# Reading a nanobody's grip on joining protein W

What should a binder do with a phenylalanine lying exposed on a strand, with lysines close by and an acidic helix alongside? That phenylalanine is the most distinctive feature of this site on the target, the head-to-tail joining protein W. The binder is a nanobody, a single antibody domain that reaches its target mainly through three loops, CDR1, CDR2 and CDR3. The structures and binding effects described here are all computed; they are plausible, but nobody has measured them.

Target sequence: MSINTTETNLEAVRVAINDLVRGERLVKIDFVTPEGYKTAKEYTSVSLEELRELERELVSSLNPTPIMQSLGVEIEF

Starting nanobody, the first template: EVQLVESGGGLVQAGGSLRLSCVASGITVKRNNLAWYRQPPGNERDWVATIYLILTFYADSVKGRFTVSRDNAKNTLYLQMNSLEPEDTATYYCWDGNNNIWGQGTLVTVSS

Predicted structure:
């Protein structure tokens, strides 16, 4: 079980984006800090750009593998 | 050499507003998990607000009245405090969670 808050927040954002693309009118995301503080935010399809910006920030925070290596799909450190 | 320095505290009447600043030097805090805490007289340090990437988080007691923000160009964290109440009287500290660094604090006194 992963407890990484950045990964948790990223997954929640990706689910929300997918739900909005599939036609949901409103999605709610519960975000968390490393210290365990929480906030809930609601998004609609007009918020997709904000959500994609947040996704990019979360991915960058994880220092993602270059795209070619990511497509290799290996989790080796 | 690395430090956080708070400013903007002072005496204000209930219902008033203050903006606190926390300037970082010796490090960049652009993407850091930054927070404000406060310590009321004779009490423990309590969490107030956090900015984490572009997300903001608030304690229930300040939600809707306080706003945390970051100016990356000035390497500065802000706390805008509106509708101040006497219960907001405290020493306010900024905290960089990535480096676990605290500022020295700035005193806010709200008189009734």
């Amino acid at each position: 079980m992963s407890i990484n808050t950045t990964e948790t927040n990223l997954e929640a954002v990706r689910v929300a984006i997918n739900d909005l693309v599939r036609g949901e009118r409103l999605v709610k995301i519960d975000f968390v800090t490393p210290e365990g503080y929480k906030t809930a935010k609601e998004y609609t399809s007009v918020s997709l750009e904000e959500l994609r910006e947040l996704e990019r920030e979360l991915v960058s925070s994880l220092n993602p593998t270059p795209i070619m290596q990511s497509l290799g799909v290996e989790i080796e450190f | 050499e690395v430090q956080l320095v708070e400013s903007g505290g002072g005496l204000v009447q209930a219902g008033g507003s203050l903006r606190l600043s926390c300037v970082a030097s010796g490090i960049t805090v652009k993407r850091n998990n930054l927070a404000w805490y406060r310590q009321p007289p004779g009490n423990e340090r309590d969490w107030v607000a956090t900015i984490y990437l572009i997300l903001t988080f608030y304690a229930d007691s300040v939600k809707g009245r306080f706003t945390v923000s970051r100016d990356n160009a000035k390497n500065t964290l802000y706390l805008q405090m509106n509708s101040l109440e006497p219960e907001d009287t405290a020493t306010y500290y900024c905290w960089d969670g990535n480096n676990n660094i605290w500022g020295q604090g700035t005193l806010v006194t709200v008189s009734s």

Residues are numbered sequentially along each chain. The phenylalanine is the target's Phe31. In the starting model, the binder's Phe57 and Leu55 (CDR2) cover it, and the binder's Ile54 and Leu53 rest on the helix. Binder Arg31 (CDR1) forms a salt bridge with target Glu57. Each round changes the current template, and a substitution is carried forward only if it improves on that template.

## Round 1: N33L and F57L

Do N33L and F57L together make this binder stickier to the target?

Result: No, it is predicted to be far less sticky, and the template stays.

Binder Asn33, in CDR1, hydrogen-bonds to target Glu35. Binder Phe57 lies against target Phe31, Val32, Thr33, Lys38 and Thr39. With both changed, the model can no longer place the binder reliably. Leucine cannot hydrogen-bond through its side chain, and it lacks phenylalanine's ring; either loss may matter, and this pair cannot separate them.

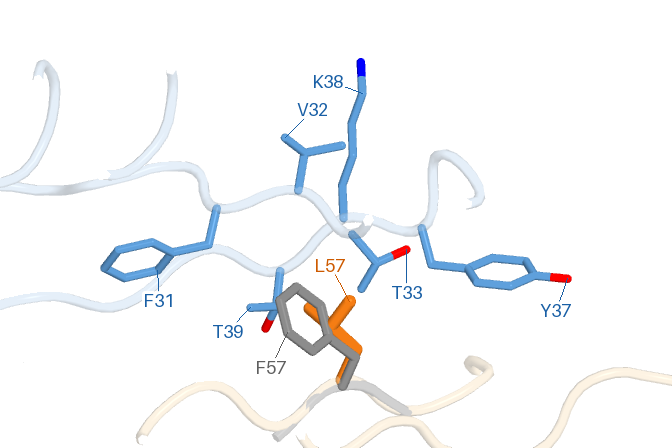
Close-up of F57L laid onto the earlier design's pose, with the old side chain in gray, the new one in orange and target residues, including Phe31, Lys38 and Thr39, in blue. Dashes in these pictures mark polar contacts in a single prediction; a bond that most other predictions lack is treated as absent in the text.

## Round 2: F57W

Does F57W, which keeps an aromatic ring at this position, compromise recognition of the target?

Result: Yes, recognition is predicted to be badly compromised, and the template stays.

The same five target residues surround the original Phe57, but no dependable placement survives the substitution. Tryptophan is aromatic too, so aromaticity alone is not enough. Its larger size is a likely reason, though the contacts cannot confirm it.

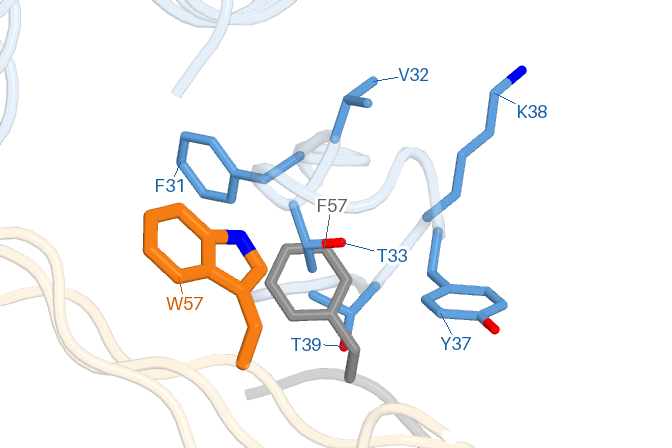
Close-up of F57W beside target residues Phe31, Val32, Thr33, Tyr37, Lys38 and Thr39.

## Round 3: L55Y

Is binding to the target worse or better with L55Y?

Result: Far worse, by prediction, and the template stays.

Binder Leu55, in CDR2, sits against target Phe31, Lys41 and Leu54. The model loses its hold on the complex when tyrosine replaces it. Tyrosine is bulkier and more polar than leucine, which perhaps suits this largely greasy spot poorly.

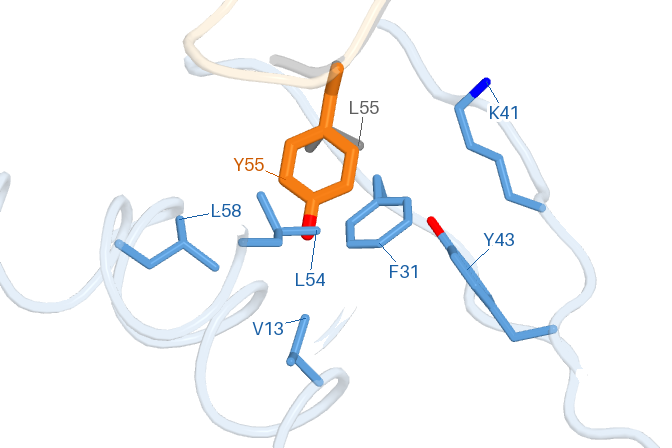
Close-up of L55Y laid onto the earlier design's pose, near target residues Phe31, Lys41 and Leu54.

## Round 4: L55Y and F57V

Does the pair L55Y and F57V make the binder stickier?

Result: No, the modelled binder is far less sticky, and the template stays.

Both positions touch target Phe31, and Phe57 also covers the neighboring strand residues. Again the binder has no trustworthy position. L55Y already fails alone, so this round says little about F57V. Valine is smaller than phenylalanine and would probably cover less of the strand.

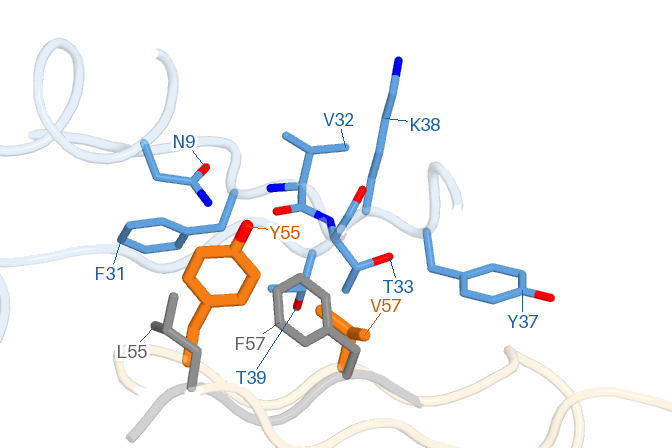
Close-up of F57V and L55Y laid onto the earlier design's pose, near target residues Phe31, Val32, Thr33 and Lys38.

## Round 5: R31F and Y52H

Do R31F and Y52H together compromise recognition of the target?

Result: Yes, the prediction is a severe loss of recognition, and the template stays.

Binder Arg31 holds its salt bridge with target Glu57, while binder Tyr52, in CDR2, hydrogen-bonds to target Thr6. Neither contact can be traced in the variant, whose placement is unreliable. Phenylalanine has no charge to offer Glu57, a plausible part of the loss, but the share due to Y52H is unknown.

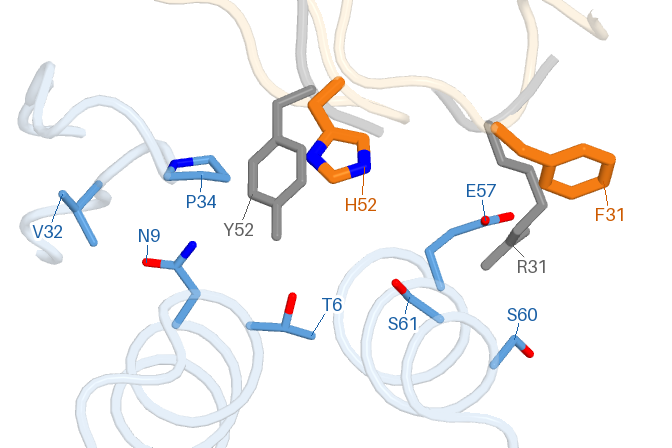
Close-up of Y52H and R31F laid onto the earlier design's pose, near target residues Thr6 and Glu57.

## Round 6: R31N and N33G

Is binding worse or better with R31N and N33G?

Result: Far worse, as modelled, and the template stays.

Both substitutions fall in CDR1. Arginine's charge, paired with target Glu57, gives way to neutral asparagine; Asn33, bonded to target Glu35, gives way to glycine, which has no side chain beyond a hydrogen. The complex is no longer confidently modelled. Either loss could explain that, and nothing here separates them.

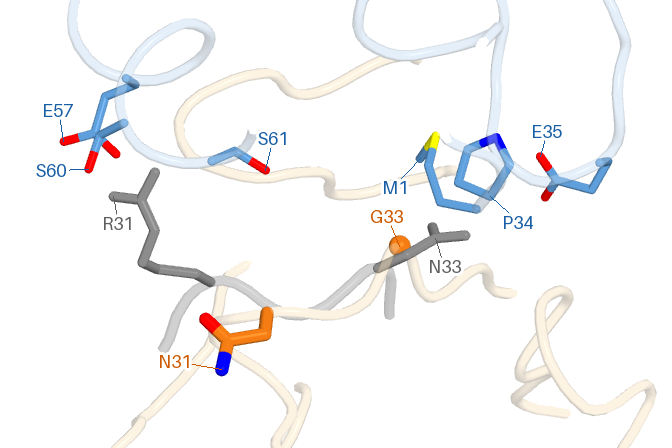
Close-up of R31N and N33G near target residues Pro34, Glu35 and Glu57.

## Round 7: L53G

Does L53G make this binder stickier?

Result: No, it is predicted to be about equally sticky, and the template stays.

Binder Leu53, in CDR2, leans on target Glu57 and Leu58, and glycine keeps no lasting contact there. The binder shifts as a whole. Its Thr50, Tyr52 and Ile54 lose their contacts with target Thr33, Thr6 and Leu54, while its Arg31 gains target Glu53, its Tyr37 hydrogen-bonds to the target's own Tyr37, and its Tyr52 reaches target Phe31. These gains may roughly offset the losses.

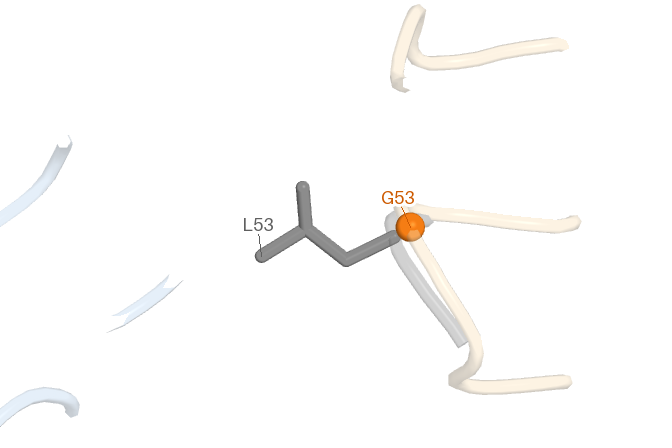
Close-up of L53G, with the old binder laid onto the new pose and no target residue close enough to be drawn.

## Round 8: F57N

Does F57N compromise recognition of the target?

Result: Yes, recognition is expected to suffer heavily, and the template stays.

Phe57 offers a broad, greasy ring to target Phe31 and its strand neighbors. Asparagine is smaller and polar, so it probably cannot replace that cover. The model finds no convincing arrangement to examine further.

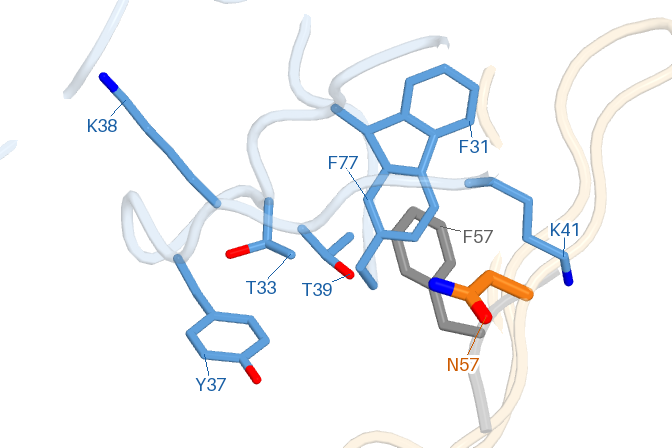
Close-up of F57N near target residues Phe31, Thr33, Tyr37, Lys38 and Thr39.

## Round 9: V29Y

Is binding worse or better with V29Y?

Result: Better, by prediction, and V29Y joins the template.

Binder Val29, in CDR1, has no lasting contact with the target. Tyrosine at this position rests against target Ile75, near the end of the target chain. Elsewhere, binder Tyr52 gains contact with target Thr33. The larger aromatic side chain probably helps by reaching a greasy residue that valine leaves untouched.

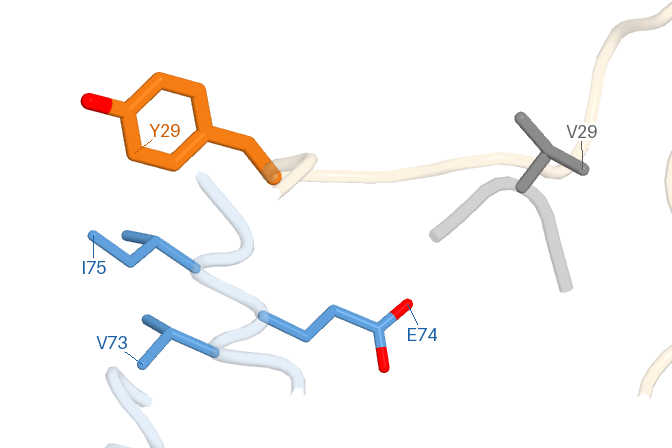
Close-up of V29Y, with the old binder laid onto the new pose, near target residues Val73, Glu74 and Ile75.

## Round 10: Y29W and F57R

Starting from the template with Tyr29, do Y29W and F57R make the binder stickier?

Result: No, it is predicted to be far less sticky, and the template stays.

Tyr29 touches target Ile75, and Phe57 now covers target Tyr37 as well as its earlier partners. Neither set of contacts can be followed into the variant, because its placement is unreliable. F57R puts a positive charge where target Lys38 already carries one, so repulsion may contribute. The effect of Y29W remains unknown.

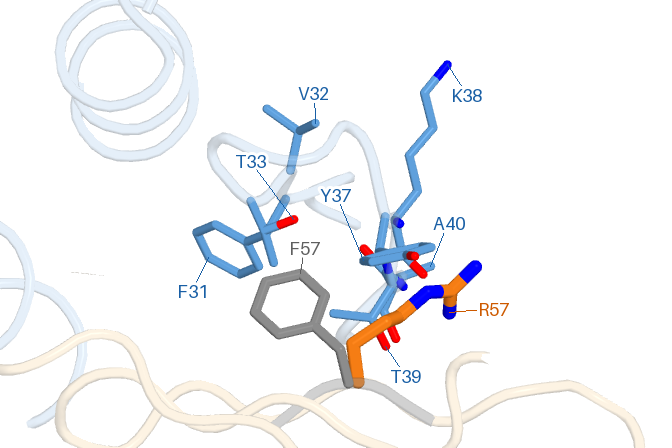
Close-up of F57R laid onto the earlier design's pose, near target residues Phe31, Tyr37, Lys38 and Thr39.

## Round 11: W95H

Does W95H compromise recognition of the target?

Result: Yes, recognition is predicted to be compromised, though less drastically than in the previous round, and the template stays.

Binder Trp95, in CDR3, lies against target Glu35. Histidine makes no lasting contact with the target. Its smaller ring probably offers less surface here.

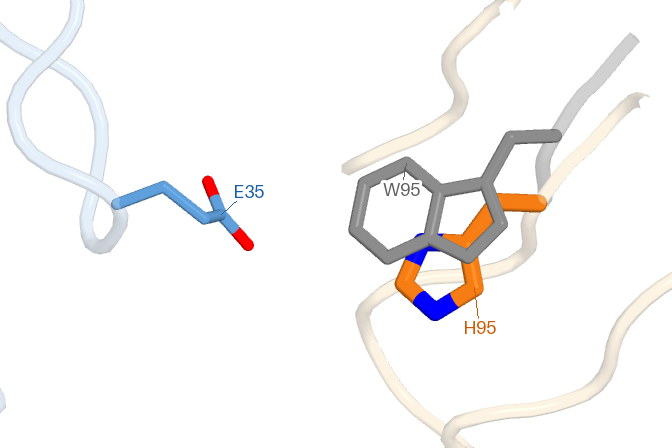
Close-up of W95H near target residue Glu35.

## Round 12: K30L

Is binding worse or better with K30L?

Result: Neither; the modelled binding is about the same, and the template stays.

Binder Lys30, in CDR1, only grazes target Ser61 and Glu74. Leucine keeps no lasting contact. With so little contact at the outset, there is probably little to lose.

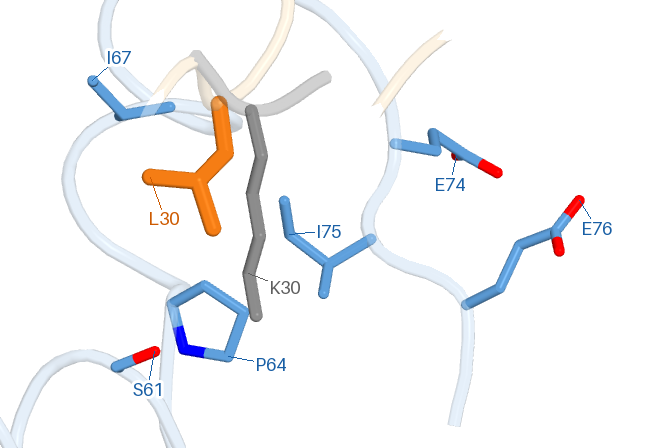
Close-up of K30L near target residues Ser61, Pro64 and Glu74.

## Round 13: K30R

What if the charge stays: does K30R make the binder stickier?

Result: No, it is predicted to be about equally sticky, and the template stays.

Arginine replaces lysine's slight touches on target Ser61 and Glu74 with a firmer contact on target Pro64. The extra contact brings no clear predicted benefit, and the contacts do not explain why.

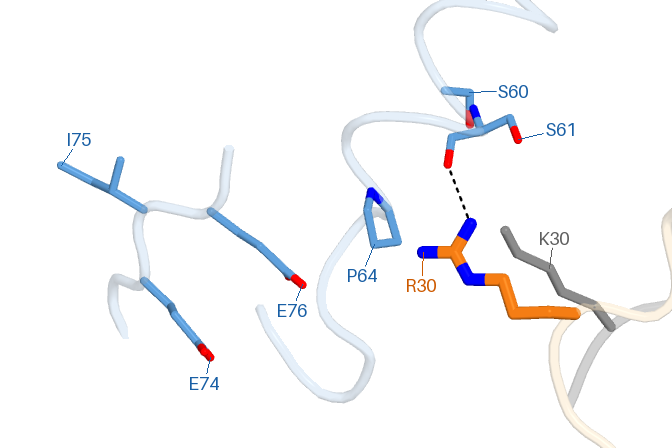
Close-up of K30R near target residues Ser61, Pro64 and Glu74.

## Round 14: N33G

Does N33G, now on its own, compromise recognition of the target?

Result: Yes, recognition is predicted to be badly compromised, and the template stays.

Asn33 hydrogen-bonds to target Glu35, and glycine has no side chain with which to do the same. The model cannot settle on a placement. N33G is therefore damaging by itself in this template, which makes it a likely contributor to the loss in Round 6.

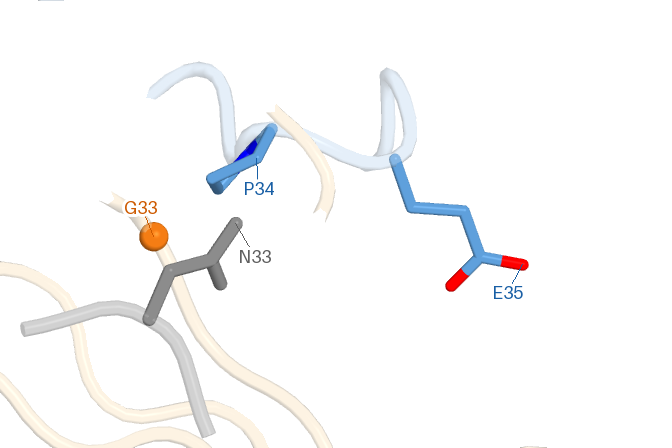
Close-up of N33G near target residues Pro34 and Glu35.

## Round 15: F57V

Is binding worse or better with F57V alone?

Result: Far worse, in the prediction, and the template stays.

Phe57 spans target residues Phe31 to Thr33 and Tyr37 to Thr39. Valine is greasy but smaller and has no ring, so it probably leaves much of that surface uncovered. No reliable placement remains. This round isolates what Round 4 could not: F57V is harmful without L55Y.

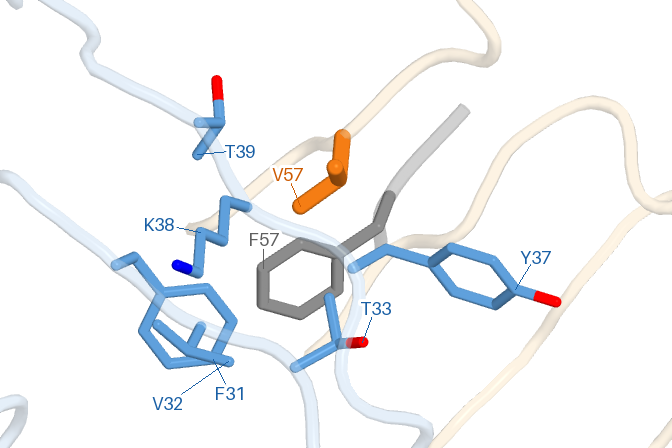
Close-up of F57V near target residues Phe31, Val32, Thr33, Tyr37, Lys38 and Thr39.

## Round 16: I54W and W95K

Do I54W and W95K together make the binder stickier?

Result: Yes, it is predicted to be stickier, and both substitutions join the template.

Binder Ile54, in CDR2, touches only target Leu54. Tryptophan there covers target Glu50, Glu53, Leu54 and Glu57, and hydrogen-bonds to Glu50. Meanwhile Lys95 loses Trp95's contact with target Glu35, Tyr52 loses its bond to target Thr6, and Leu53 loses target Leu58. The larger Trp54 surface may outweigh these losses, but neither substitution is tested alone.

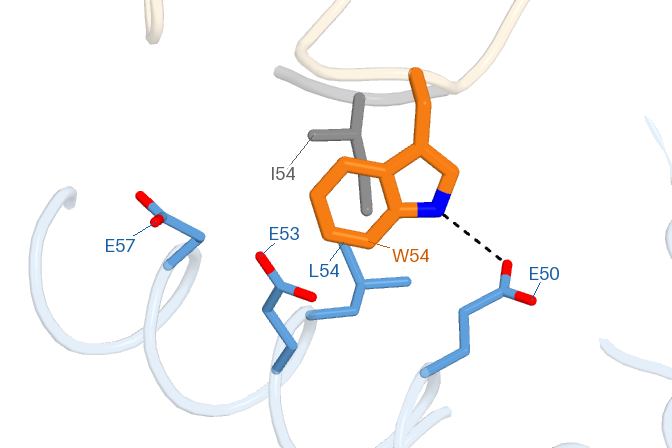
Close-up of I54W near target residues Glu50, Glu53, Leu54 and Glu57.

## Round 17: R31F and T56K

Do R31F and T56K together compromise recognition of the target?

Result: Yes, recognition is predicted to be compromised, and the template stays.

Phe31 on the binder keeps no lasting contact, so the salt bridge from Arg31 to target Glu57 is gone. Position 56, in CDR2, merely brushes target Thr39 before and after. Binder Leu53 regains target Leu58, yet the design still falls behind. The lost charge pairing is the likelier cause, though the two substitutions are not separated.

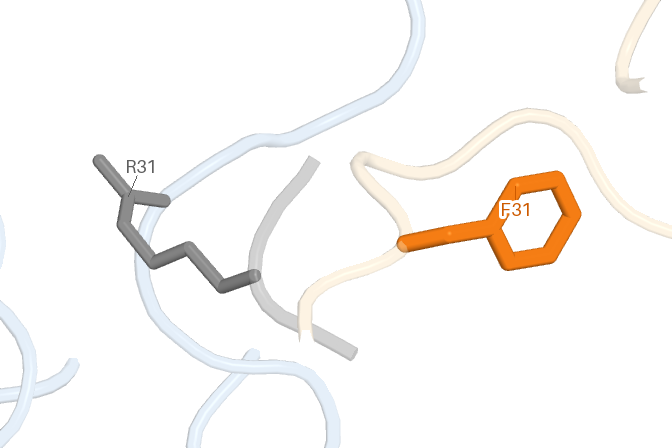
Close-up of R31F, with the old binder laid onto the new pose and no target residue close enough to be drawn.

## Round 18: N33D

Is binding worse or better with N33D?

Result: Far worse, by prediction, and the template stays.

In this template Asn33 only skims target Pro34. Aspartate sits more firmly against that proline, so contact alone does not explain the loss. Aspartate also brings a negative charge close to acidic target Glu35, and repulsion is a possible reason.

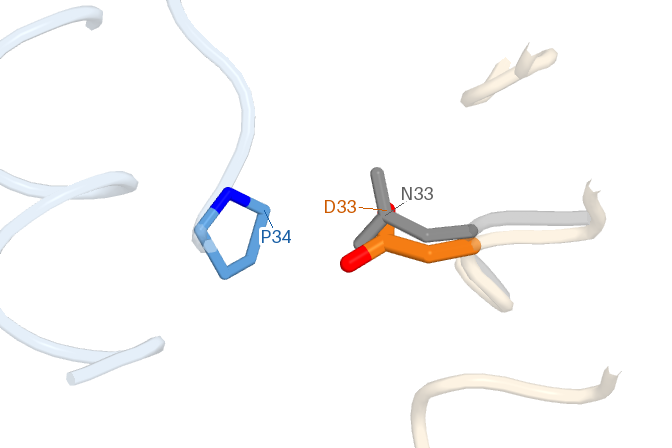
Close-up of N33D near target residue Pro34.

## The finished design: V29Y, I54W and W95K

The best design overall is the template left by Round 16. It is predicted to bind far better than the starting nanobody, and its modelled interface earns moderate confidence.

Final sequence: EVQLVESGGGLVQAGGSLRLSCVASGITYKRNNLAWYRQPPGNERDWVATIYLWLTFYADSVKGRFTVSRDNAKNTLYLQMNSLEPEDTATYYCKDGNNNIWGQGTLVTVSS

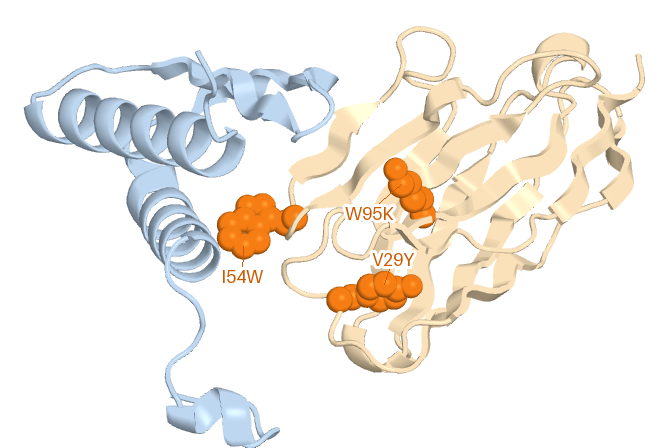
The whole final complex, with the target in pale blue, the binder in pale orange and the side chains that differ from the start shown as orange spheres.

## What does this target want from a binder?

The predictions favor phenylalanine at binder position 57, against target Phe31 and its strand neighbors. Tryptophan, valine and asparagine each fail there alone; leucine and arginine fail in pairs. Beside it, they favor leucine at 55 over the one alternative tried, tyrosine.

Facing the acidic helix, they favor arginine at 31, paired with target Glu57. Every replacement tried loses, though always alongside another substitution. Tryptophan at 54 looks promising for its broad contact with the helix, but its benefit is not separated from that of W95K. At 95, histidine is worse than tryptophan, while lysine is acceptable at least alongside Trp54.

Asparagine at 33 is best kept: glycine and aspartate each fail alone. Tyrosine at 29 is favored for reaching target Ile75. Positions 30 and 53 appear tolerant of the changes tried. What the predictions advise against is shrinking, enlarging or charging the side chain at 57, giving up the positive charge at 31, and adding a negative charge near target Glu35.